# Design review: a minibinder against the Bradyrhizobium head-closure protein

The target is the head-closure protein from Bradyrhizobium.

Target sequence: MAINLDVLLQSPIFDFWAVDCTFVPLKSQPSASSYPGRGILNTYSTDVTALDGSLYSDQRTILDIRESEFAVLPMQNDHVIIPVDCNNVPKGEYQIVDAVSDGGGQTMLTIRKYETVI

Starting binder sequence: SNVTLKVEKFKEGYVRGLLIEISNPQKGKALVRIAFDKKKNKYSISVIEDGRETLKKEDLLYHQMRRIYLRVARKYQ

Computed backbone of the complex, before any changes:
């Protein structure tokens, strides 16, 4: 019997580390209402050299999702609302700027804070 | 062949994780510790195979940690 260990571990991993989200399917399902979901939130910094040679940090935010939990996968230009992170720090609304499947049942969403422009 | 999987959750201060035992009678046993440090917002993974630590990585993003555990798990399938 072949066991897919990645699939067997996805449920406890997401139960343990995922944060609650609300997905806004602006592009993937333009006529549909927002719906609840969850994902594993990571924020990290990379160093960037500006044109003048100075160094500054660029923040990257990634939300990993379990594909089997979605009827229609989120895609680029959908939004996602993340009320709090795992430490209850308020986050807010994000735009999905890229979505890459790993071929093993998880999709990595690169997200950027959506600033409401007035 | 038969593979057994035992999973146990643990929590130590700001660190939360999984202790995973992968056993295959023909290929051996691996003990995998995956941890998330909520304060650092980073993952770590350590692996003991046949009683020896064969891998330890810290300060990982989730997808980096995931790639490592997939590689380890494939050895026992």
């Amino acid at each position: 019997m072949a066991i897919n260990l990645d699939v067997l571990l996805q449920s406890p991993i997401f139960d343990f580390w995922a944060v609650d989200c609300t997905f806004v399917p602006l592009k993937s399902q333009p006529s549909a209402s927002s719906y609840p979901g969850r994902g594993i939130l990571n924020t990290y910094s990379t160093d960037v050299t500006a044109l003048d040679g100075s160094l500054y940090s660029d923040q990257r935010t990634i939300l990993d999702i379990r594909e089997s939990e979605f009827a229609v996968l989120p895609m680029q230009n959908d939004h996602v609302i993340i009320p709090v992170d795992c430490n209850n720090v308020p986050k807010g609304e994000y735009q999905i700027v890229d979505a890459v499947s790993d071929g093993g049942g998880q999709t990595m969403l690169t997200i950027r804070k959506y600033e409401t422009v007035i | 062949s038969n593979v057994t999987l035992k999973v146990e959750k643990f929590k130590e201060g700001y660190v939360r994780g999984l202790l995973i035992e992968i056993s295959n009678p023909q290929k051996g046993k691996a003990l995998v510790r995956i941890a998330f440090d909520k304060k650092k917002n980073k993952y770590s993974i350590s692996v003991i195979e046949d009683g020896r630590e064969t891998l330890k990585k810290e300060d990982l993003l989730y997808h980096q940690m995931r790639r490592i555990y997939l590689r380890v798990a494939r050895k026992y399938q």

Every structure and binding outcome here comes from computation, and none has been measured.

## A loop contact and an outlying strand

Per the model, alanine in place of the binder's Lys38 probably leaves recognition of the target intact. This loop lysine lies against target Cys86 and Asn87, with hydrogen bonds to the Cys86 backbone and, from its own backbone, to Asn87. Alanine only grazes Asn87, so those contacts appear dispensable. The starting design remains the incumbent, the best design so far and the basis for the next mutant.

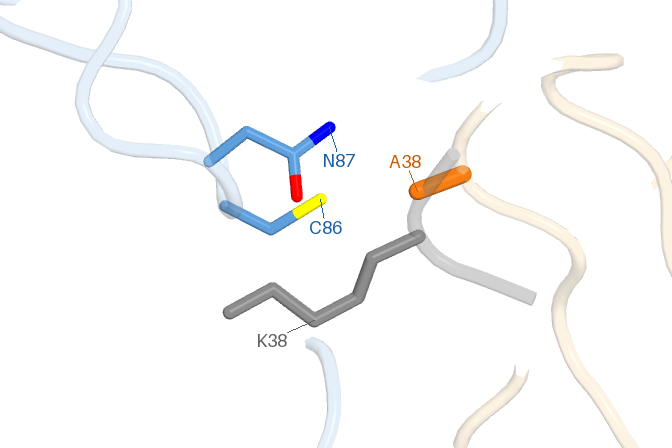
Alanine in place of binder Lys38 beside target Cys86 and Asn87, with the old side chain gray, the new one orange and target residues blue. Here and below, any dashes link polar atoms that lie close in one sampled model; only those that persist from model to model count as bonds in the text.

Introduced into the binder's fifth strand, lysine in place of Arg52 improves predicted affinity. Neither side chain keeps in contact with the target. Elsewhere, binder Met65 and Arg66 settle against target Ile13, and Arg66 hydrogen-bonds to target Gln10, while binder Leu5 and Lys38 shed some contacts. The closer fit of the helix may account for the gain, though its link to the mutation is unclear. Lys52 is carried forward.

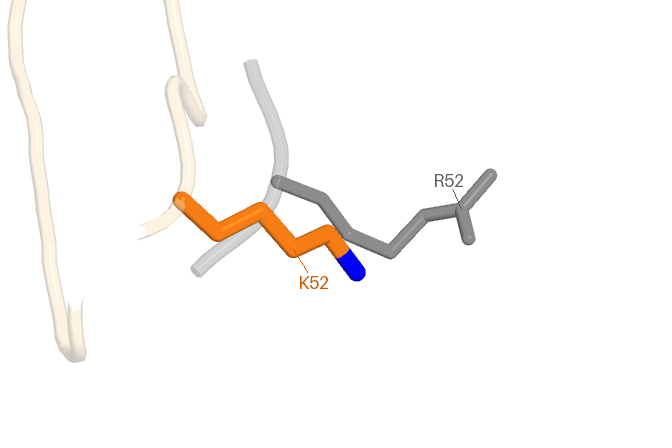
Lysine in place of binder Arg52, with no target residue near enough to draw.

## The helix opposite target Asp6

Once glutamate is put in place of binder Arg74, the modelled interaction is severely undermined. The helix arginine forms a salt bridge with target Asp6, whereas glutamate finds no lasting partner and is presumably repelled by the like charge. Binder Met65 and Arg66 also leave target Ile13, and new packing by binder Val3 and Leu5 does not compensate. Arg74 stays.

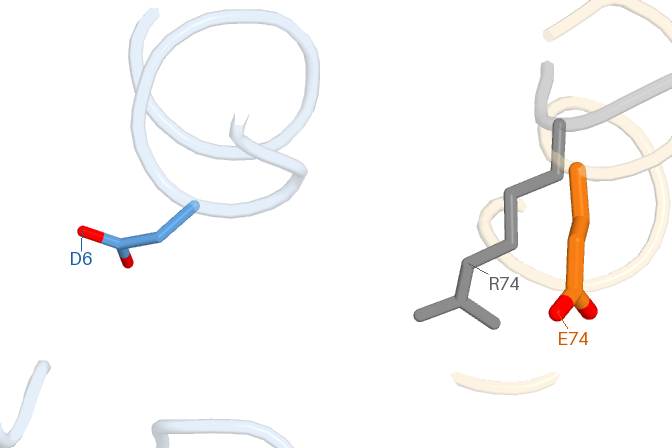
Glutamate in place of binder Arg74, shown with target Asp6.

## The sheet over target Phe16 and Trp17

With glutamine in place of binder Gly17, the mutant is predicted to bind far more weakly than the incumbent. The glycine, in the second strand, just brushes target Phe16 and Trp17. The mutant cannot be placed reliably on the target, so its contacts are unknown and any explanation is tentative. There may simply be no room for this side chain.

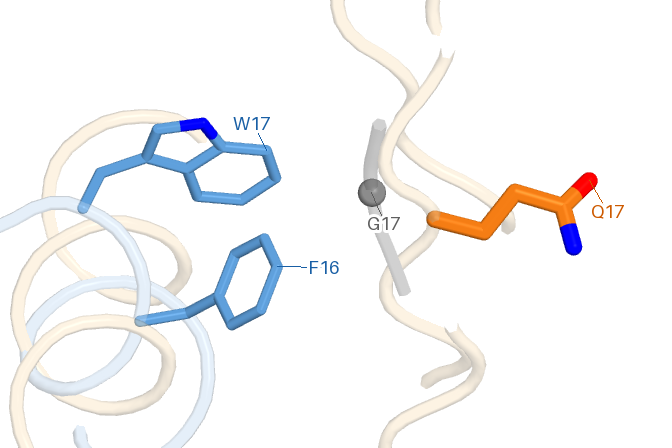
Glutamine in place of binder Gly17, overlaid on the incumbent's pose near target Phe16 and Trp17.

The mutant with tryptophan in place of binder Gly17 is expected to be a much worse binder than the incumbent. Despite its size, the indole only skims target Phe16. Binder Lys38 and Tyr62 gain hydrogen bonds, but Met65 and Arg66 come off target Ile13. Since polar and aromatic replacements both fare badly, added bulk is the likelier problem, and glycine is retained.

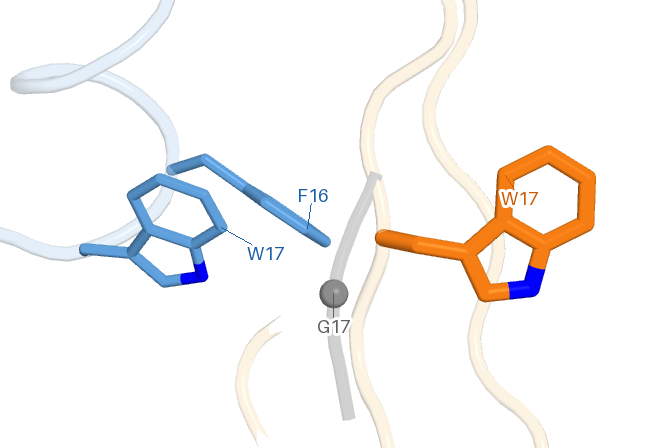
Tryptophan in place of binder Gly17, near target Phe16 and Trp17.

In the binder's first strand, tyrosine in place of Lys9 sharply lowers computed binding. Both residues rest on target Phe16, so the ring brings no new partner. Binder Tyr62 and His63 gain contacts, while Met65 and Arg66 again lose target Ile13. That shift may contribute, but the local contacts do not explain so large a drop.

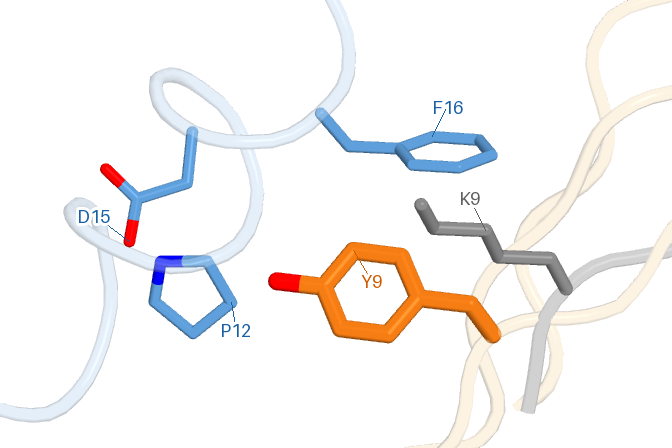
Tyrosine in place of binder Lys9, with target Pro12, Asp15 and Phe16.

Per the model, valine in place of binder Ile34 probably enhances recognition of the target. Isoleucine in this third-strand position meets target Trp17; valine keeps that contact and adds target Ile13. Binder Ile20 also reaches Ile13, Met65 reaches Trp17, and Tyr43 hydrogen-bonds to target Asn42, although binder Leu18 leaves Trp17 and Arg66 leaves Ile13. A smaller branched residue, still well suited to a strand, may let the hydrophobic surfaces nest more closely. Val34 joins Lys52 in the incumbent.

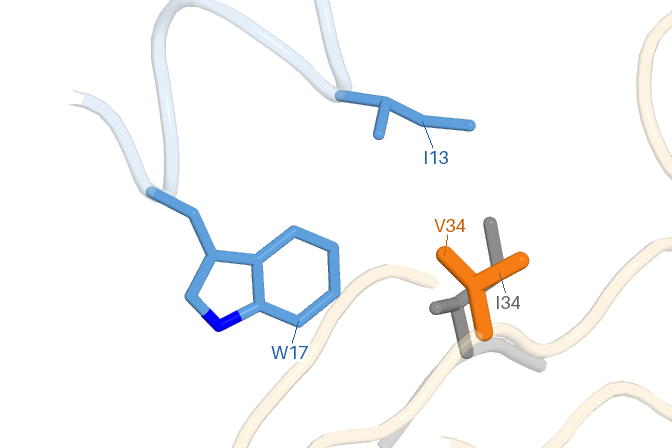
Valine in place of binder Ile34, with target Ile13 and Trp17.

## Along the target's N-terminal helical stretch

Introduced into the binder's first strand, glutamate in place of Leu5 compromises predicted affinity. Leucine covers target Leu9 and Pro12, while glutamate keeps only Leu9. Among other shifts, binder Tyr43 loses its hydrogen bond to target Asn42 and Met65 leaves target Ile13. A carboxylate is probably costly to strip of water against this nonpolar patch.

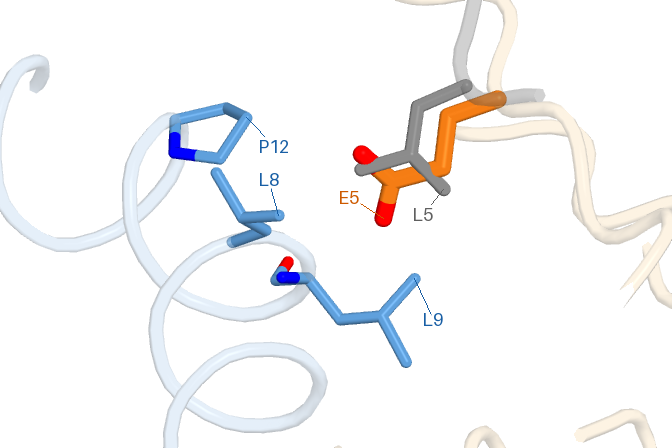
Glutamate in place of binder Leu5, facing target Leu8, Leu9 and Pro12.

Once methionine stands in place of binder Arg74, the computed interaction is greatly weakened. The salt bridge to target Asp6 gives way to a glancing touch on target Leu5. Because a neutral residue is also very costly, repulsion is unlikely to be the whole story behind glutamate at this position. Both mutants point to the value of the salt bridge itself.

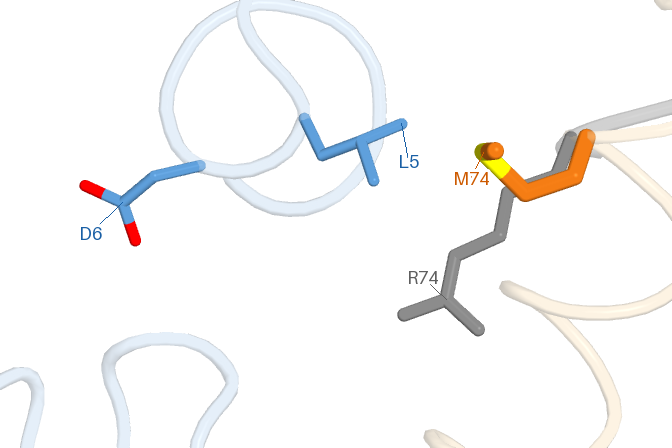
Methionine in place of binder Arg74, near target Leu5 and Asp6.

Set against the incumbent, the mutant with leucine in place of binder Arg16 is predicted to bind much less tightly. This second-strand position still leans on target Phe16 and even adds a backbone hydrogen bond to target Trp17. However, binder Ile20 and Val34 both lose target Ile13, suggesting that the sheet sits less well on the central hydrophobic patch. Arg16 is kept.

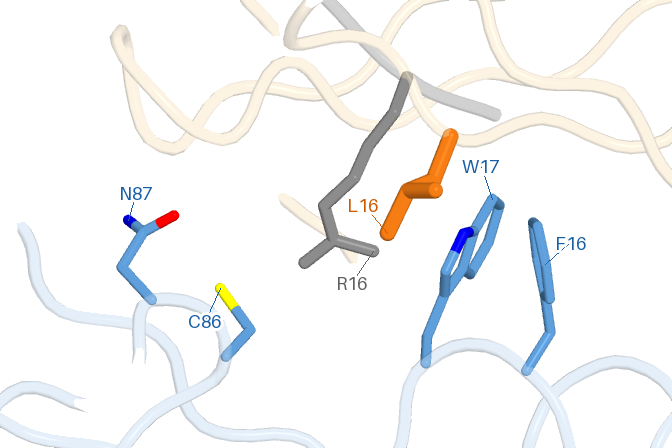
Leucine in place of binder Arg16, with target Phe16, Trp17, Cys86 and Asn87.

## The binder's loops

With histidine in place of binder Leu61, the mutant is modelled as a better binder than the incumbent. Both residues lie against target Tyr44 from the loop before the helix. Binder Asn41 gains a hydrogen bond to target Thr43, and binder His63 bonds to target Asp64 and contacts Met108, while binder Tyr62 leaves target Ile13. The flat, polar ring may suit the tyrosine and help seat this side of the interface. His61 is carried forward.

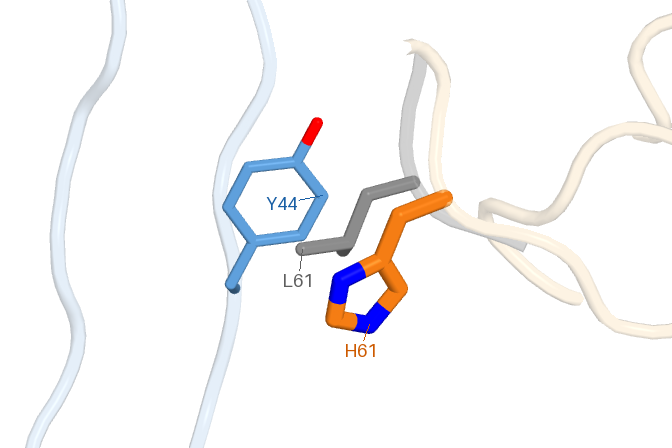
Histidine in place of binder Leu61, beside target Tyr44.

In another binder loop, arginine in place of Gln26 keeps predicted binding steady. Neither residue has a persistent partner on the target, so the added charge is probably too remote to matter. The incumbent is unchanged.

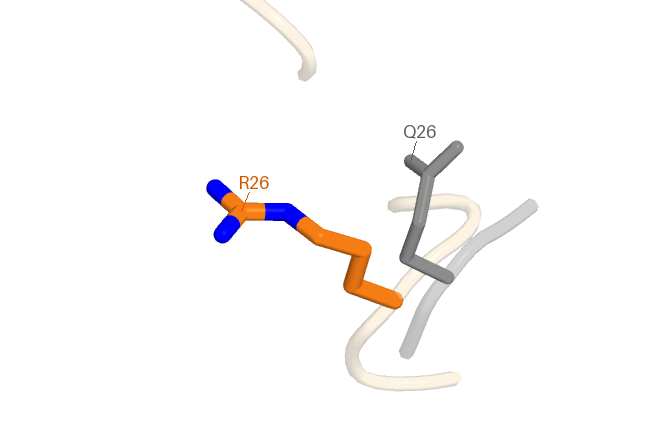
Arginine in place of binder Gln26, with no target residue within drawing distance.

## Around target Leu9 and Trp17

Per the model, phenylalanine in place of binder Tyr69 probably impairs recognition of the target. The ring still reaches from the helix to target Leu9 and Ile13, but without the hydroxyl it cannot hydrogen-bond to the Leu9 backbone. Binder Asn41 also loses a bond to target Thr43. With the ring's packing preserved, the hydroxyl looks like a useful anchor, and Tyr69 stays.

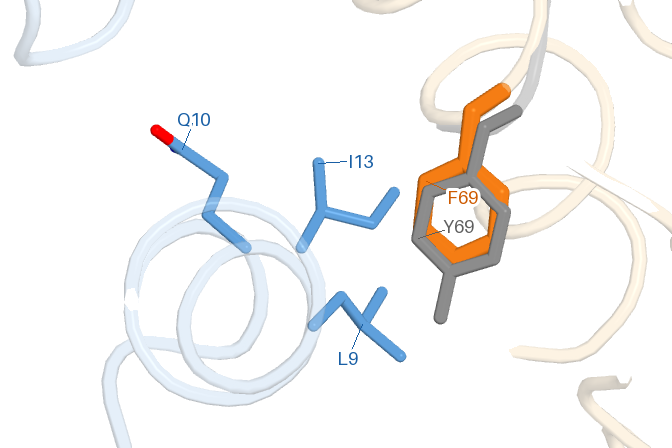
Phenylalanine in place of binder Tyr69, with target Leu9, Gln10 and Ile13.

Introduced into the binder's third strand, tryptophan in place of Ala35 conserves modelled affinity. Like alanine, it makes only marginal contact with target Trp17, so its bulk probably points away from the interface. Binder His63 lets go of target Asp64 and Met108 at no evident net cost. The mutation is not adopted.

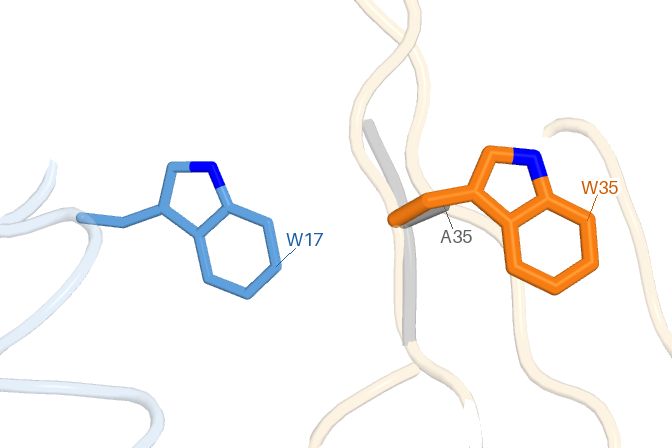
Tryptophan in place of binder Ala35, near target Trp17.

Once tyrosine is put in place of Gln77 at the binder's C-terminus, the predicted interaction is undermined. Glutamine spans target Leu5 and Leu9, but tyrosine reaches only Leu5. Hydrogen bonds from binder Asn41 to target Thr43 and from binder Arg66 to the target Gly104 backbone also disappear. The rigid ring may fit less readily than a flexible chain.

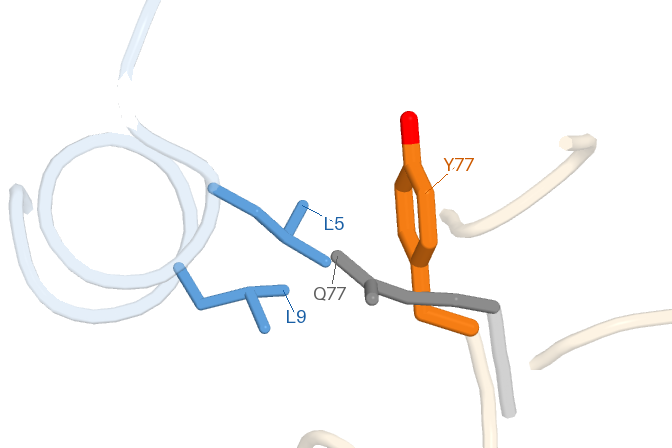
Tyrosine in place of binder Gln77, with target Leu5 and Leu9.

Compared with the incumbent, the mutant with asparagine in place of binder Ala35 is computed to bind far more weakly. Contact with target Trp17 remains faint. Despite some new packing by binder Leu18 and Tyr62, Val34 loses target Ile13, and binder Asn41 and Tyr43 lose hydrogen bonds to target Thr43 and Asn42, respectively. Since tryptophan is tolerated, size is an unlikely cause; asparagine's polarity or weak preference for strands may unsettle the sheet.

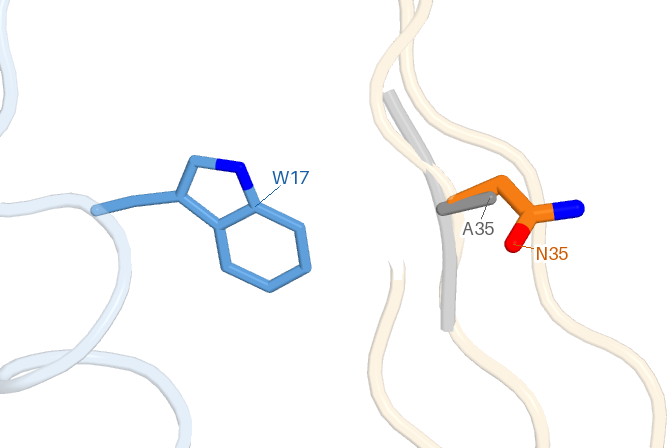
Asparagine in place of binder Ala35, near target Trp17.

## Strand contacts at target Pro12 and Thr43

The mutant with tyrosine in place of binder Val7 is expected to be as good a binder as the incumbent. Either first-strand residue rests on target Pro12, and the larger ring finds no further partner. Valine appears sufficient and is retained.

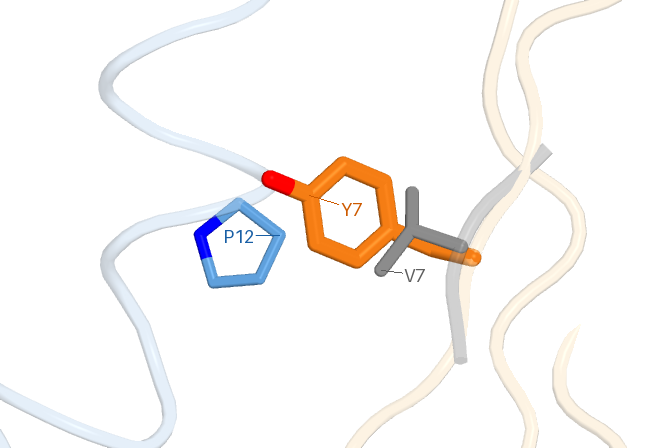
Tyrosine in place of binder Val7, against target Pro12.

In the binder's fourth strand, aspartate in place of Asn41 lowers predicted binding. Asparagine hydrogen-bonds to target Thr43, including its backbone, whereas aspartate hardly reaches it. The likely reason is that the amide can donate hydrogen bonds and the carboxylate cannot. Binder Tyr43 also loses target Asn42 and Val34 loses target Ile13, and new contacts with target Cys86 and Asn87 do not make up the difference.

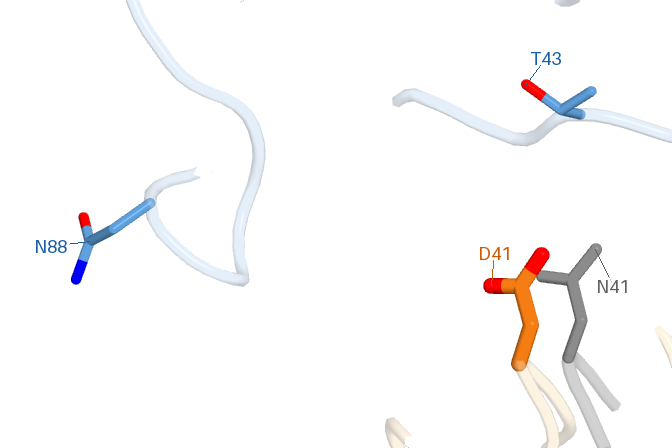
Aspartate in place of binder Asn41, with target Thr43 and Asn88.

Per the model, phenylalanine in place of binder Leu5 probably leaves recognition of the target intact. It covers target Leu9 and Pro12 as leucine does, although binder Leu18 and Ile20 slip off target Ile13. Taken with the glutamate mutant, this suggests that nonpolar character matters more here than exact shape. Leucine remains.

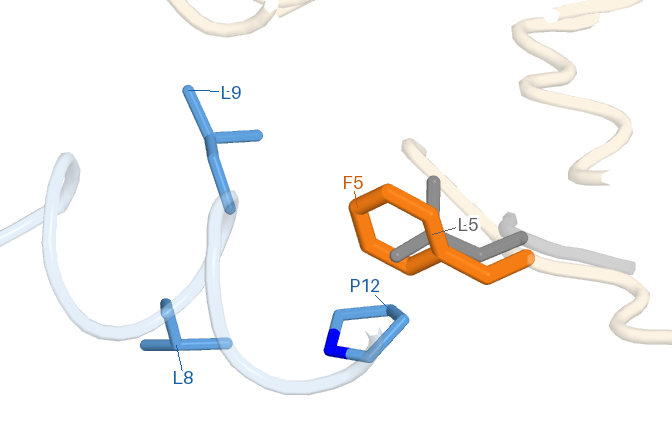
Phenylalanine in place of binder Leu5, facing target Leu8, Leu9 and Pro12.

## The interface as a whole

The best design carries lysine in place of Arg52, valine in place of Ile34 and histidine in place of Leu61. It is predicted to bind far better than the starting design, and its interface is modelled with confidence.

Final binder sequence: SNVTLKVEKFKEGYVRGLLIEISNPQKGKALVRVAFDKKKNKYSISVIEDGKETLKKEDLHYHQMRRIYLRVARKYQ

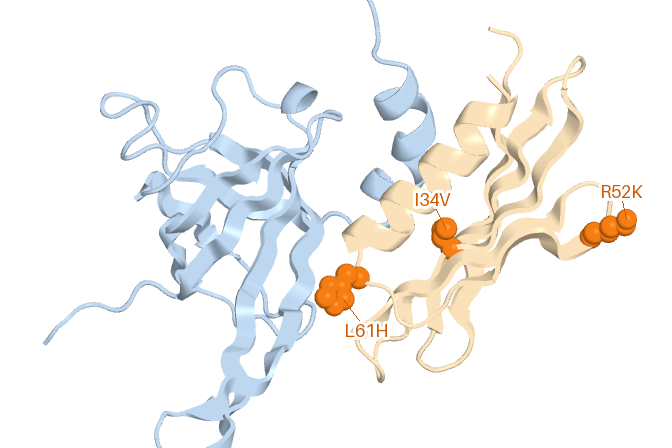
The final complex, with the target pale blue, the binder pale orange and the side chains that differ from the start as orange spheres.

The predictions favor a binder that closely covers target Leu9, Pro12, Ile13, Phe16 and Trp17. Binder Leu5, Val7, Leu18, Ile20, Val34, Phe36 and Met65 supply the nonpolar surface, while the long chains of Lys9 and Arg16 lie against target Phe16. Valine is preferred to isoleucine at binder position 34, and positions 5 and 7 accept aromatic rings without gain. Reduced packing on target Ile13 accompanies many weaker mutants, though it is not always harmful.

Around that core, the predictions favor specific polar partners on the binder: Arg74 for target Asp6, the Tyr69 hydroxyl for the target Leu9 backbone, the Asn41 amide for target Thr43, and His61 against target Tyr44. Binder Tyr62, His63 and Arg66 extend this network to target Gln10, Asp64, Asp102 and Gln106, though no mutant tests them directly. Lys52 is favored in the binder without touching the target.

In the binder, the predictions argue against removing the positive charge at position 74, placing an acid at 5 or 41, adding bulk at Gly17, or using asparagine at 35. They also discourage tyrosine at 9 or 77 and leucine at 16: even against hydrophobic target residues, these positions do better with their long, flexible, polar-tipped side chains.